# Reading an Antibody Interface One Substitution at a Time: A DUF2019 Domain Protein

The target is a DUF2019 domain-containing protein from *Agromyces badenianii*, and the binder is an antibody Fv with a heavy chain (HC) and a light chain (LC), each numbered sequentially from its first residue.

Target sequence: MMHTNQDDVPMPEDVARLVRRYRDLLVRWPEEGLGAARPEVAGILLHRSYDIRDVLRQSEEGRRAIGALMRDDVEAVRLAAATDVLEWDPVAAEPVLEEIATGGRLALTAEVTLQLFRDGEFDVD

Starting design: VH: QVQLQQSRAELARPGASVKMSCKASGYTHTDHIDQWVKQRPGQALEWIGYILGFNGLKKNNQKFKDKATLTADKSSSTAYMQLSSLTSDDSAVYYCARVDTLGVYWGQGTTLTVSS VL: DIVLTQSPAILSVTPGDSVSLSCRASQSVSKKLHWYQQRSHESPRLLITYASNLQSGIPSRFSGNGSGTDFTLNINSVETEDFGMYFCQQGNFTSATFGGGTKLEIK

Co-folded model of the target and the binder:
Amino acid sequence: MMHTNQDDVPMPEDVARLVRRYRDLLVRWPEEGLGAARPEVAGILLHRSYDIRDVLRQSEEGRRAIGALMRDDVEAVRLAAATDVLEWDPVAAEPVLEEIATGGRLALTAEVTLQLFRDGEFDVD
Amino acid sequence: QVQLQQSRAELARPGASVKMSCKASGYTHTDHIDQWVKQRPGQALEWIGYILGFNGLKKNNQKFKDKATLTADKSSSTAYMQLSSLTSDDSAVYYCARVDTLGVYWGQGTTLTVSS
Amino acid sequence: DIVLTQSPAILSVTPGDSVSLSCRASQSVSKKLHWYQQRSHESPRLLITYASNLQSGIPSRFSGNGSGTDFTLNINSVETEDFGMYFCQQGNFTSATFGGGTKLEIK
């Protein structure tokens, strides 16, 4: 819908569509895996989200779209986005992970992700 | 309550490789860490490494970096460890353990015997 | 790298004695210190989390205390099923550093 200031810039609809799918999968992940007897469904949702993320992070527009998700209302979305953004903008990502690590359903993952990054052992692949 | 079922005991020759599995069943959190631990008879527990369930990030103890390869199949709730270039020093019981916000759960152990 | 030093390495006691096992961390771990029991040929069994939280199903004769660098596992009136190895583990379970263990054996 919103037009860019550069007339020759390609429309980002493929990126926007992929980011919406990525986000939707991450929203469902806690619901399907939270305390449920269906951990295999949660695993499938996360695996599909990784496929989309790998496409998005290959371009500047995709990386910017992931970065915007660090402000999402959903904690799993913020965690996944901040984890990816550590690779190219740790100054922006670390505060997001620190806040998630204070408590809640994803605090363990946030804490360990930060520790790996700070120890220089982080490899998002 | 989560239960971890490890693969059966292995008998291998020096130089071979083995791949062990650890399948989680029952109630579990998606915010978890799967760890692998080695214990030779009468000796202390040695941490090998771990994998995060949510994002697949992993870390190996440097001692095991070239010995052990950790992987996970998220769709089947199964973690794997492959040990390569086996020697008699690799003869041990290997445990998987899952850590989540509720506690720590241990598999029953897989005994590996490496002999000529 | 945090090192956990357990002492004594071997503790010989008679059933009915009360004992204390020590775990010392090379730097502060706050209260993130956990205790395990391992009987011969068994998987480790979690006894205490976060220095002092007794796990469900563990007899009340077990207790833990400490913070920072010095931690203690107490066994009040040792029973015959208590003989075996005791390990401490530090951290948020992600850098699974284990102590060398204390063997509790019958005198």

All structures and binding effects described here were computed; none was measured in a laboratory.

## Across the binding loops

The first variant combined HC Y27H, I33W and K59H. In the starting design, Y27 in CDR-H1 hydrogen-bonded to the backbone of the target's G35 and packed against G35 and A36. I33, also in CDR-H1, packed on the target's L108, while K59 in CDR-H2 packed on L116 and E121 and formed a salt bridge with E121. The trio was predicted to destabilize the complex badly, so the starting design remained the incumbent. No reliable picture of the new contacts emerged. One plausible contributor is K59H, since histidine is mostly uncharged near neutral pH and a weaker partner for an acid, but the three effects cannot be separated.

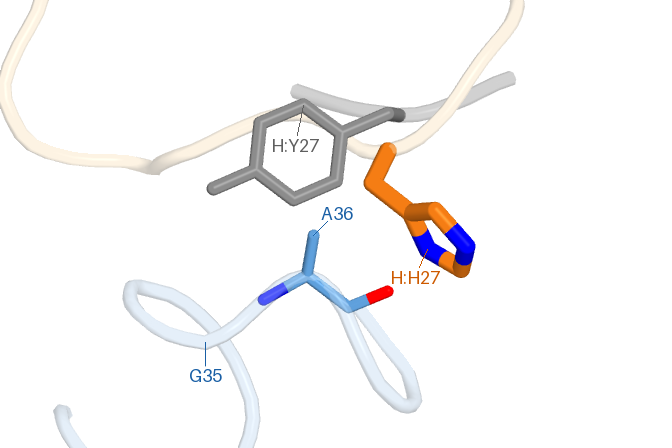
Close-up of HC Y27H beside the target's G35 and A36, with the old side chain in gray, the new one in orange and the target's residues in blue. Each close-up shows one of several predicted models, with close polar atoms joined by dashes; the text counts only contacts that most of the models share.

The second variant carried HC H32D and N55T plus LC T94I. HC H32 in CDR-H1 had no lasting contact with the target. HC N55 in CDR-H2 hydrogen-bonded to the target's T113 through its side chain and to Y50 through its backbone, and LC T94 in CDR-L3 packed on V112. The predicted effect was close to neutral, and the incumbent stayed. D32 still found no steady partner, T55 made only marginal contact with the target's Y50, R53 and T83, and I94 kept the packing on V112. That last swap probably suits the spot because isoleucine is nonpolar, like the valine it meets.

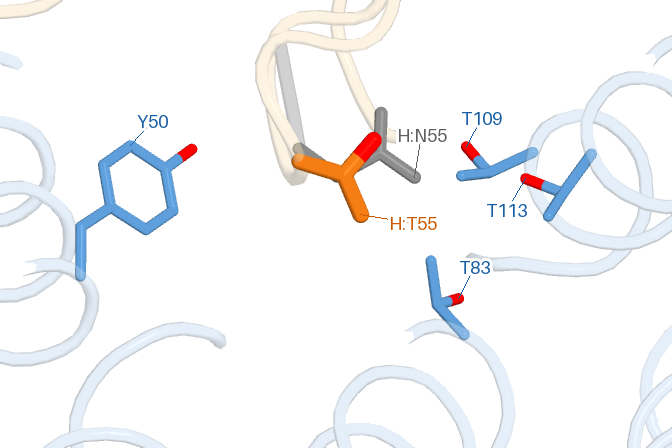
Close-up of HC N55T near the target's Y50, T83, T109 and T113.

Next came HC F54Y and D100K with LC T94D. HC F54 in CDR-H2 packed on the target's W29, L46, L79, A80 and T109, and its backbone hydrogen-bonded to Y50. HC D100 in CDR-H3 only grazed L108, and LC T94 again packed on V112. This variant scored below the incumbent in the prediction and was set aside. Its contacts could not be modelled with confidence. Tyrosine adds a polar hydroxyl to a largely nonpolar pocket, which may have contributed, though the two charge-changing substitutions came with it.

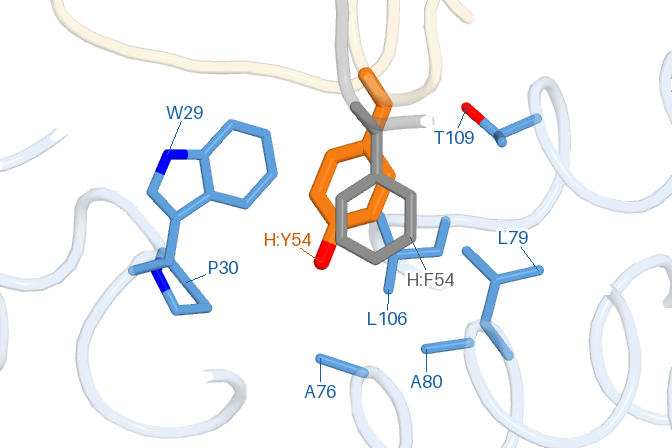
Close-up of HC F54Y near the target's W29, L79, A80 and T109.

## D31, L52 and the light chain's K32

HC D31L was tested alone. D31, in CDR-H1, packed on the target's R105 and L106 and hydrogen-bonded to T109, at both its side chain and its backbone. The variant came out behind in the prediction, and D31 was kept. The new side chain had no dependable placement, but leucine cannot make side-chain hydrogen bonds, so losing those to T109 is the likely cost.

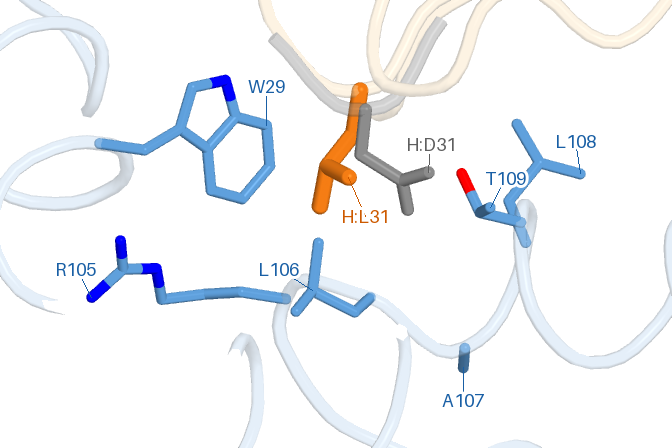
Close-up of HC D31L near the target's R105, L106 and T109.

HC L52Y, another single substitution, changed a CDR-H2 leucine that packed on the target's V112. The variant was predicted to impair binding severely, and the incumbent was unchanged. No trustworthy contacts were modelled for Y52. Tyrosine is larger than leucine and carries a hydroxyl, so it was probably a poor match for a space that had held a compact, nonpolar side chain.

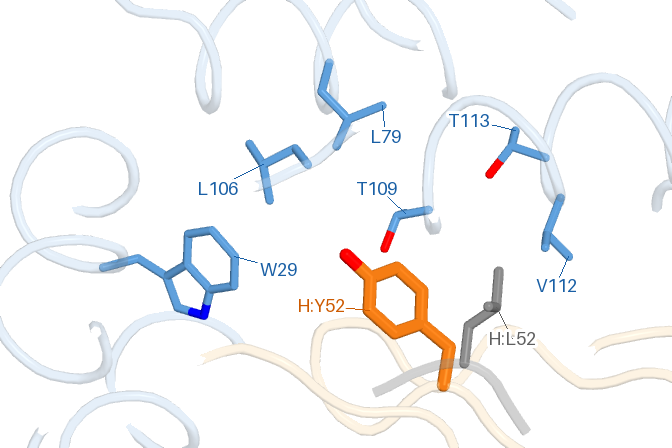
Close-up of HC L52Y near the target's V112, T109 and T113.

LC K32I removed a charge from CDR-L1, where K32 formed a salt bridge with the target's E111. Despite that loss, the variant scored about level with the incumbent, which was retained. I32 made no steady contact with the target, and two heavy-chain contacts also dropped out: T28 with P39, and F54 with L46. The salt bridge therefore seems to add little in the prediction, perhaps because a charged pair can cost nearly as much to strip of water as it returns.

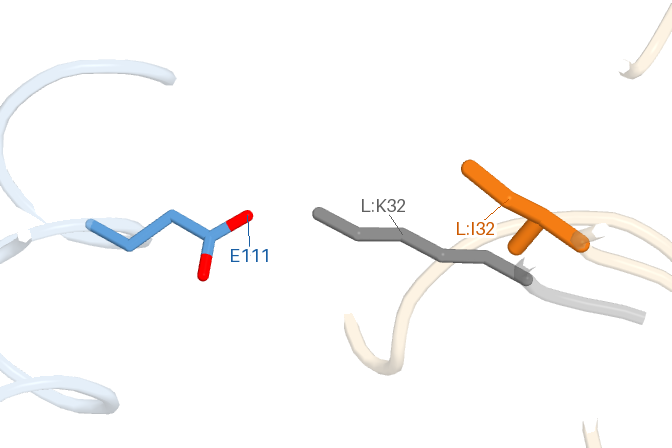
Close-up of LC K32I near the target's E111.

## The tip of CDR-H2

HC F54L returned to the residue that packed on the target's W29, L46, L79, A80 and T109. As a lone substitution it was predicted to improve binding, and it became the new incumbent. L54 covered less of the target, packing on W29 and L34, and its backbone hydrogen bond moved from Y50 to W29. Nearby, the backbones of HC T28 and D31 gained hydrogen bonds with those of the target's G35 and R105. These may have offset the lost packing, but the contacts alone do not settle why the smaller side chain came out ahead.

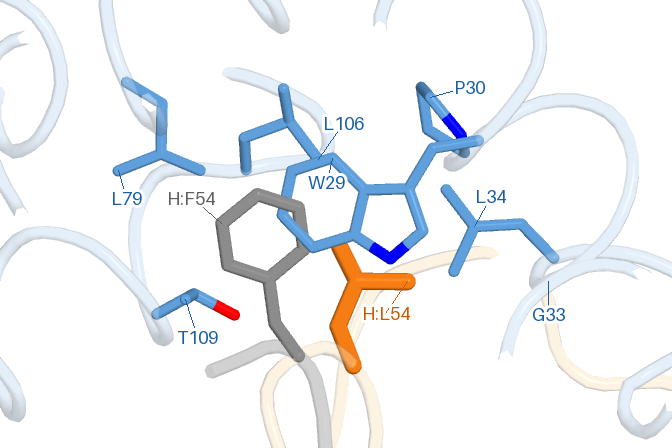
Close-up of HC F54L near the target's W29, L34, L79 and T109.

On that background, one variant joined HC Y27R, L54I and N55V. Y27 packed on the target's G35 and A36, L54 on W29 and L34, and N55 hydrogen-bonded to T113 and, through its backbone, to Y50. The combination scored far below the incumbent in the prediction, so L54 was carried forward with its neighbors intact. The new contacts were not resolved. Y27R swaps an aromatic ring for a charged chain beside small, nonpolar A36, a plausible liability, but no single substitution can be held responsible.

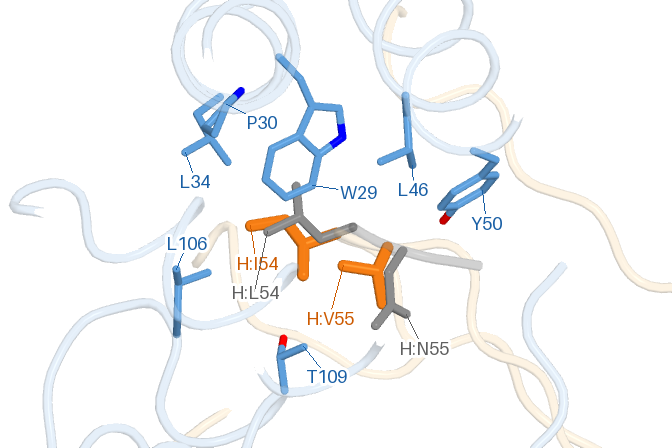
Close-up of HC L54I + N55V near the target's W29, L34, Y50 and T109.

## The rest of CDR-H2

HC L52I revisited position 52, where leucine now packed on the target's T109 and V112. The variant was predicted to stabilize the complex, and I52 joined the incumbent. Its listed contacts were the same two residues, so they do not explain the gain. Isoleucine is as nonpolar as leucine but branches closer to the backbone, and that different shape may fit slightly better.

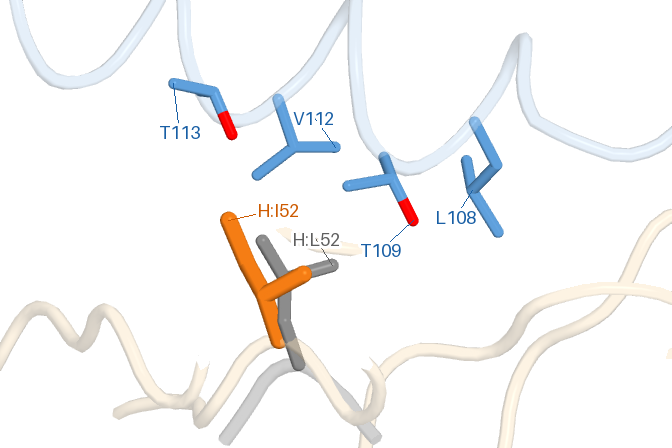
Close-up of HC L52I near the target's T109 and V112.

HC K59Y tested the far end of CDR-H2. K59 packed on the target's L116 and E121 and by now formed its salt bridge with D119. The predicted effect was strongly negative, and lysine stayed. Y59 still packed on L116 and E121, but the salt bridge was gone, along with several backbone hydrogen bonds elsewhere in the heavy chain. The likely reason is charge: tyrosine can fill space here, but it cannot offer a positive group to an acidic patch.

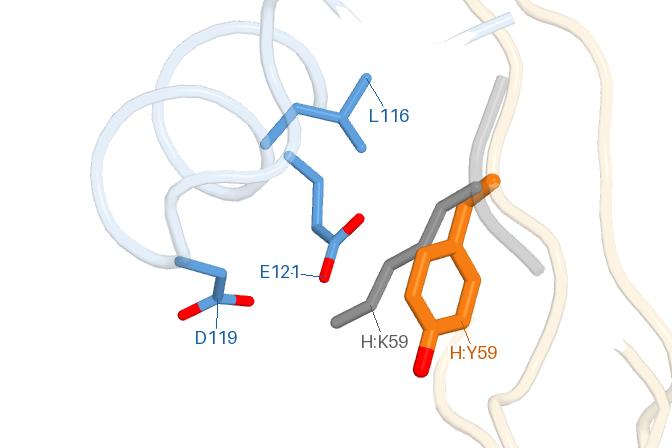
Close-up of HC K59Y near the target's L116, D119 and E121.

A triple variant then brought together HC Y50V, L54E and D100E. Y50 in CDR-H2 packed on the target's V112, L54 packed on W29 and L34, and D100 in CDR-H3 made slight contact with L108. Together they were predicted to destabilize the complex strongly, and the incumbent held. No dependable contacts could be read from the model. A negative charge at position 54, facing nonpolar W29 and L34, is a reasonable suspect, although its share was not isolated.

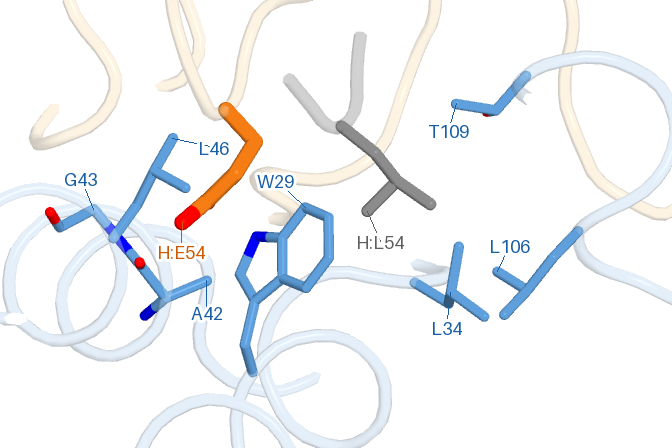
Close-up of HC L54E near the target's W29, L34 and L46.

HC L57F enlarged a CDR-H2 side chain that packed on the target's T113, L116 and F122. On its own, it fell far behind the incumbent in the prediction, and L57 remained. F57 kept its contacts with T113 and F122 and picked up T83, but lost L116. The bulkier ring probably does not fit the space that leucine filled.

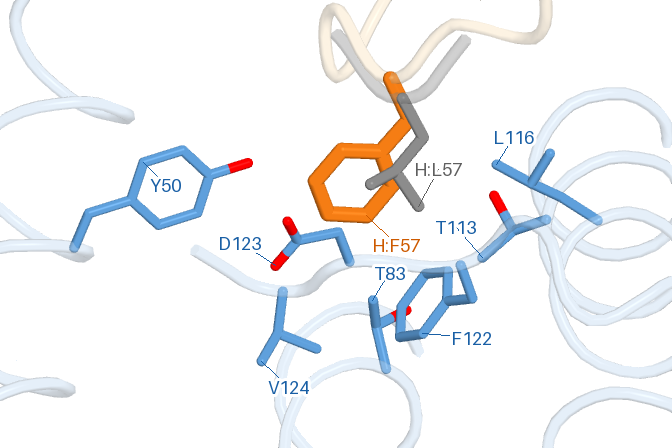
Close-up of HC L57F near the target's T83, T113, L116 and F122.

## CDR-H1 and the third loops

HC H29S trimmed a CDR-H1 residue that made only light contact with the target's L34 and R105. The variant was nonetheless predicted to impair binding, and H29 was retained. S29 had no lasting contact, and backbone hydrogen bonds from HC T28, D31 and L54 to the target disappeared as well. Serine is much smaller than histidine, so it may support the loop less well, though such slight direct contacts do not fully account for the drop.

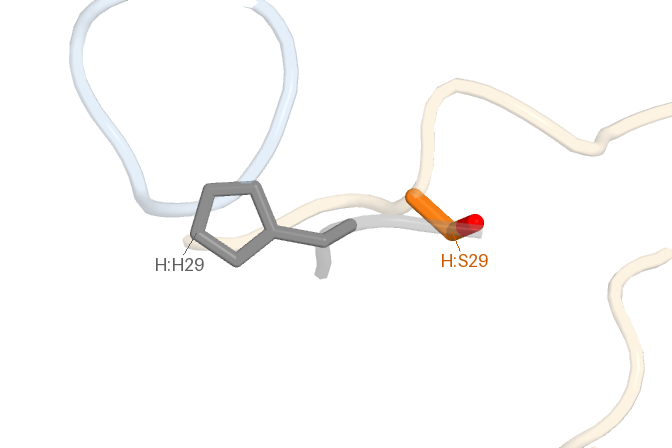
Close-up of HC H29S, where no target residue lies close enough to be drawn.

The following variant combined HC L54F and D100T with LC S95E. L54 packed on the target's W29 and L34, D100 barely met L108, and LC S95 in CDR-L3 had no steady partner. The trio came out ahead in the prediction and became the incumbent. F54 packed broadly on the target's L26, W29, L46, L79, A80 and T109, T100 still only brushed L108, and HC V99 gained packing on L108. LC E95 sat near the target's D119, a pairing of like charges that would not be expected to help. The wider nonpolar contact of F54 may account for part of the gain, but the three substitutions were never separated.

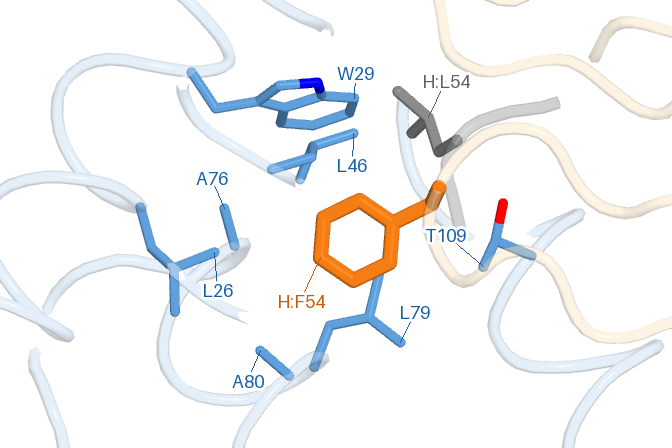
Close-up of HC L54F near the target's L26, W29, L46, L79, A80 and T109.

HC I33V shaved a little bulk from CDR-H1, where I33 packed on the target's L108 and V112. The prediction showed no meaningful difference, so I33 stayed. V33 packed on the same two residues, while contacts shifted modestly around it. Both side chains are compact and nonpolar, which probably explains the tolerance.

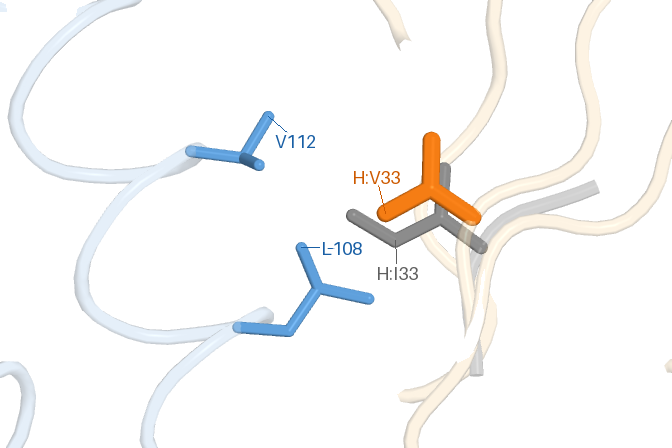
Close-up of HC I33V near the target's L108 and V112.

Another triple variant joined HC T28M, D31M and T100Y. T28 lightly touched the target's G33 and L34, D31 packed on L106 and hydrogen-bonded to T109, and T100 brushed L108. It was predicted to be much worse than the incumbent, which was left unchanged. The new contacts were not confidently modelled. Methionine cannot replace the aspartate's hydrogen bond, a likely part of the loss, but the other two substitutions may also have mattered.

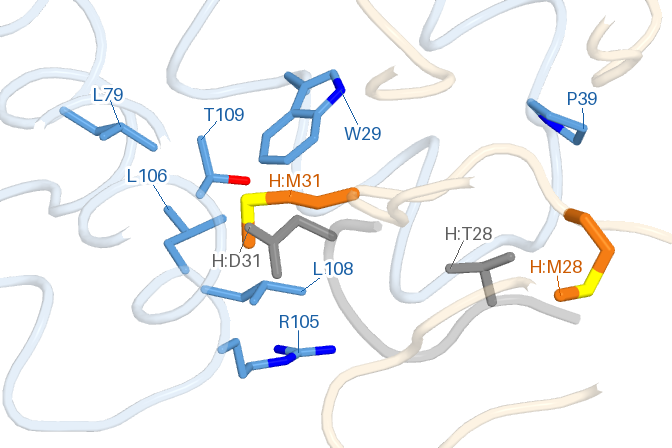
Close-up of HC T28M + D31M near the target's P39, R105, L106 and T109.

## The resulting complex

The best design overall was the one carrying HC L52I and D100T with LC S95E. Position 54 had passed from phenylalanine to leucine and back again. This design was predicted to bind far better than the starting one.

Best design: VH: QVQLQQSRAELARPGASVKMSCKASGYTHTDHIDQWVKQRPGQALEWIGYIIGFNGLKKNNQKFKDKATLTADKSSSTAYMQLSSLTSDDSAVYYCARVTTLGVYWGQGTTLTVSS VL: DIVLTQSPAILSVTPGDSVSLSCRASQSVSKKLHWYQQRSHESPRLLITYASNLQSGIPSRFSGNGSGTDFTLNINSVETEDFGMYFCQQGNFTEATFGGGTKLEIK

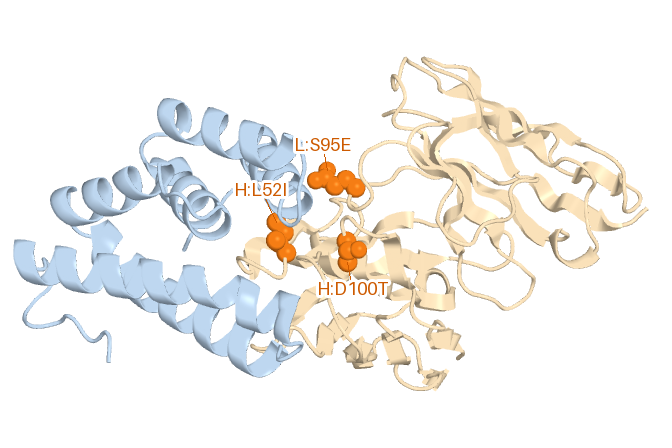
The whole complex, with the target in pale blue, the binder in pale orange and the side chains that differ from the start as orange spheres.

## What this target wants from a binder

The predictions favor a heavy-chain-led interface with nonpolar side chains at its center. HC 52 should be compact and aliphatic: isoleucine came out ahead of leucine, and tyrosine fell far behind. HC 57 favors leucine over phenylalanine, and HC 33 accepts isoleucine or valine. HC 54 suits a nonpolar residue, but the choice between phenylalanine and leucine depends on context: leucine won alone, and phenylalanine returned to advantage only alongside two other substitutions. Tyrosine, isoleucine and glutamate there appeared only in losing combinations.

Around that center, specific polar groups matter. HC 59 should stay lysine, facing the target's acidic D119 and E121, and HC 31 should stay aspartate, which hydrogen-bonds to T109. Histidine is favored over serine at HC 29. Keeping tyrosine at HC 27 is prudent, since both replacements sat in variants that fared far worse, though never alone.

Not every contact carries weight. The LC K32 salt bridge with E111 looked dispensable, and threonine at HC 55 was tolerated in combination. The benefit of HC D100T and LC S95E remains unassigned. What the predictions most clearly advise against is oversized aromatics at HC 52 and 57, and losing the charge at HC 59 or the hydrogen-bonding group at HC 31.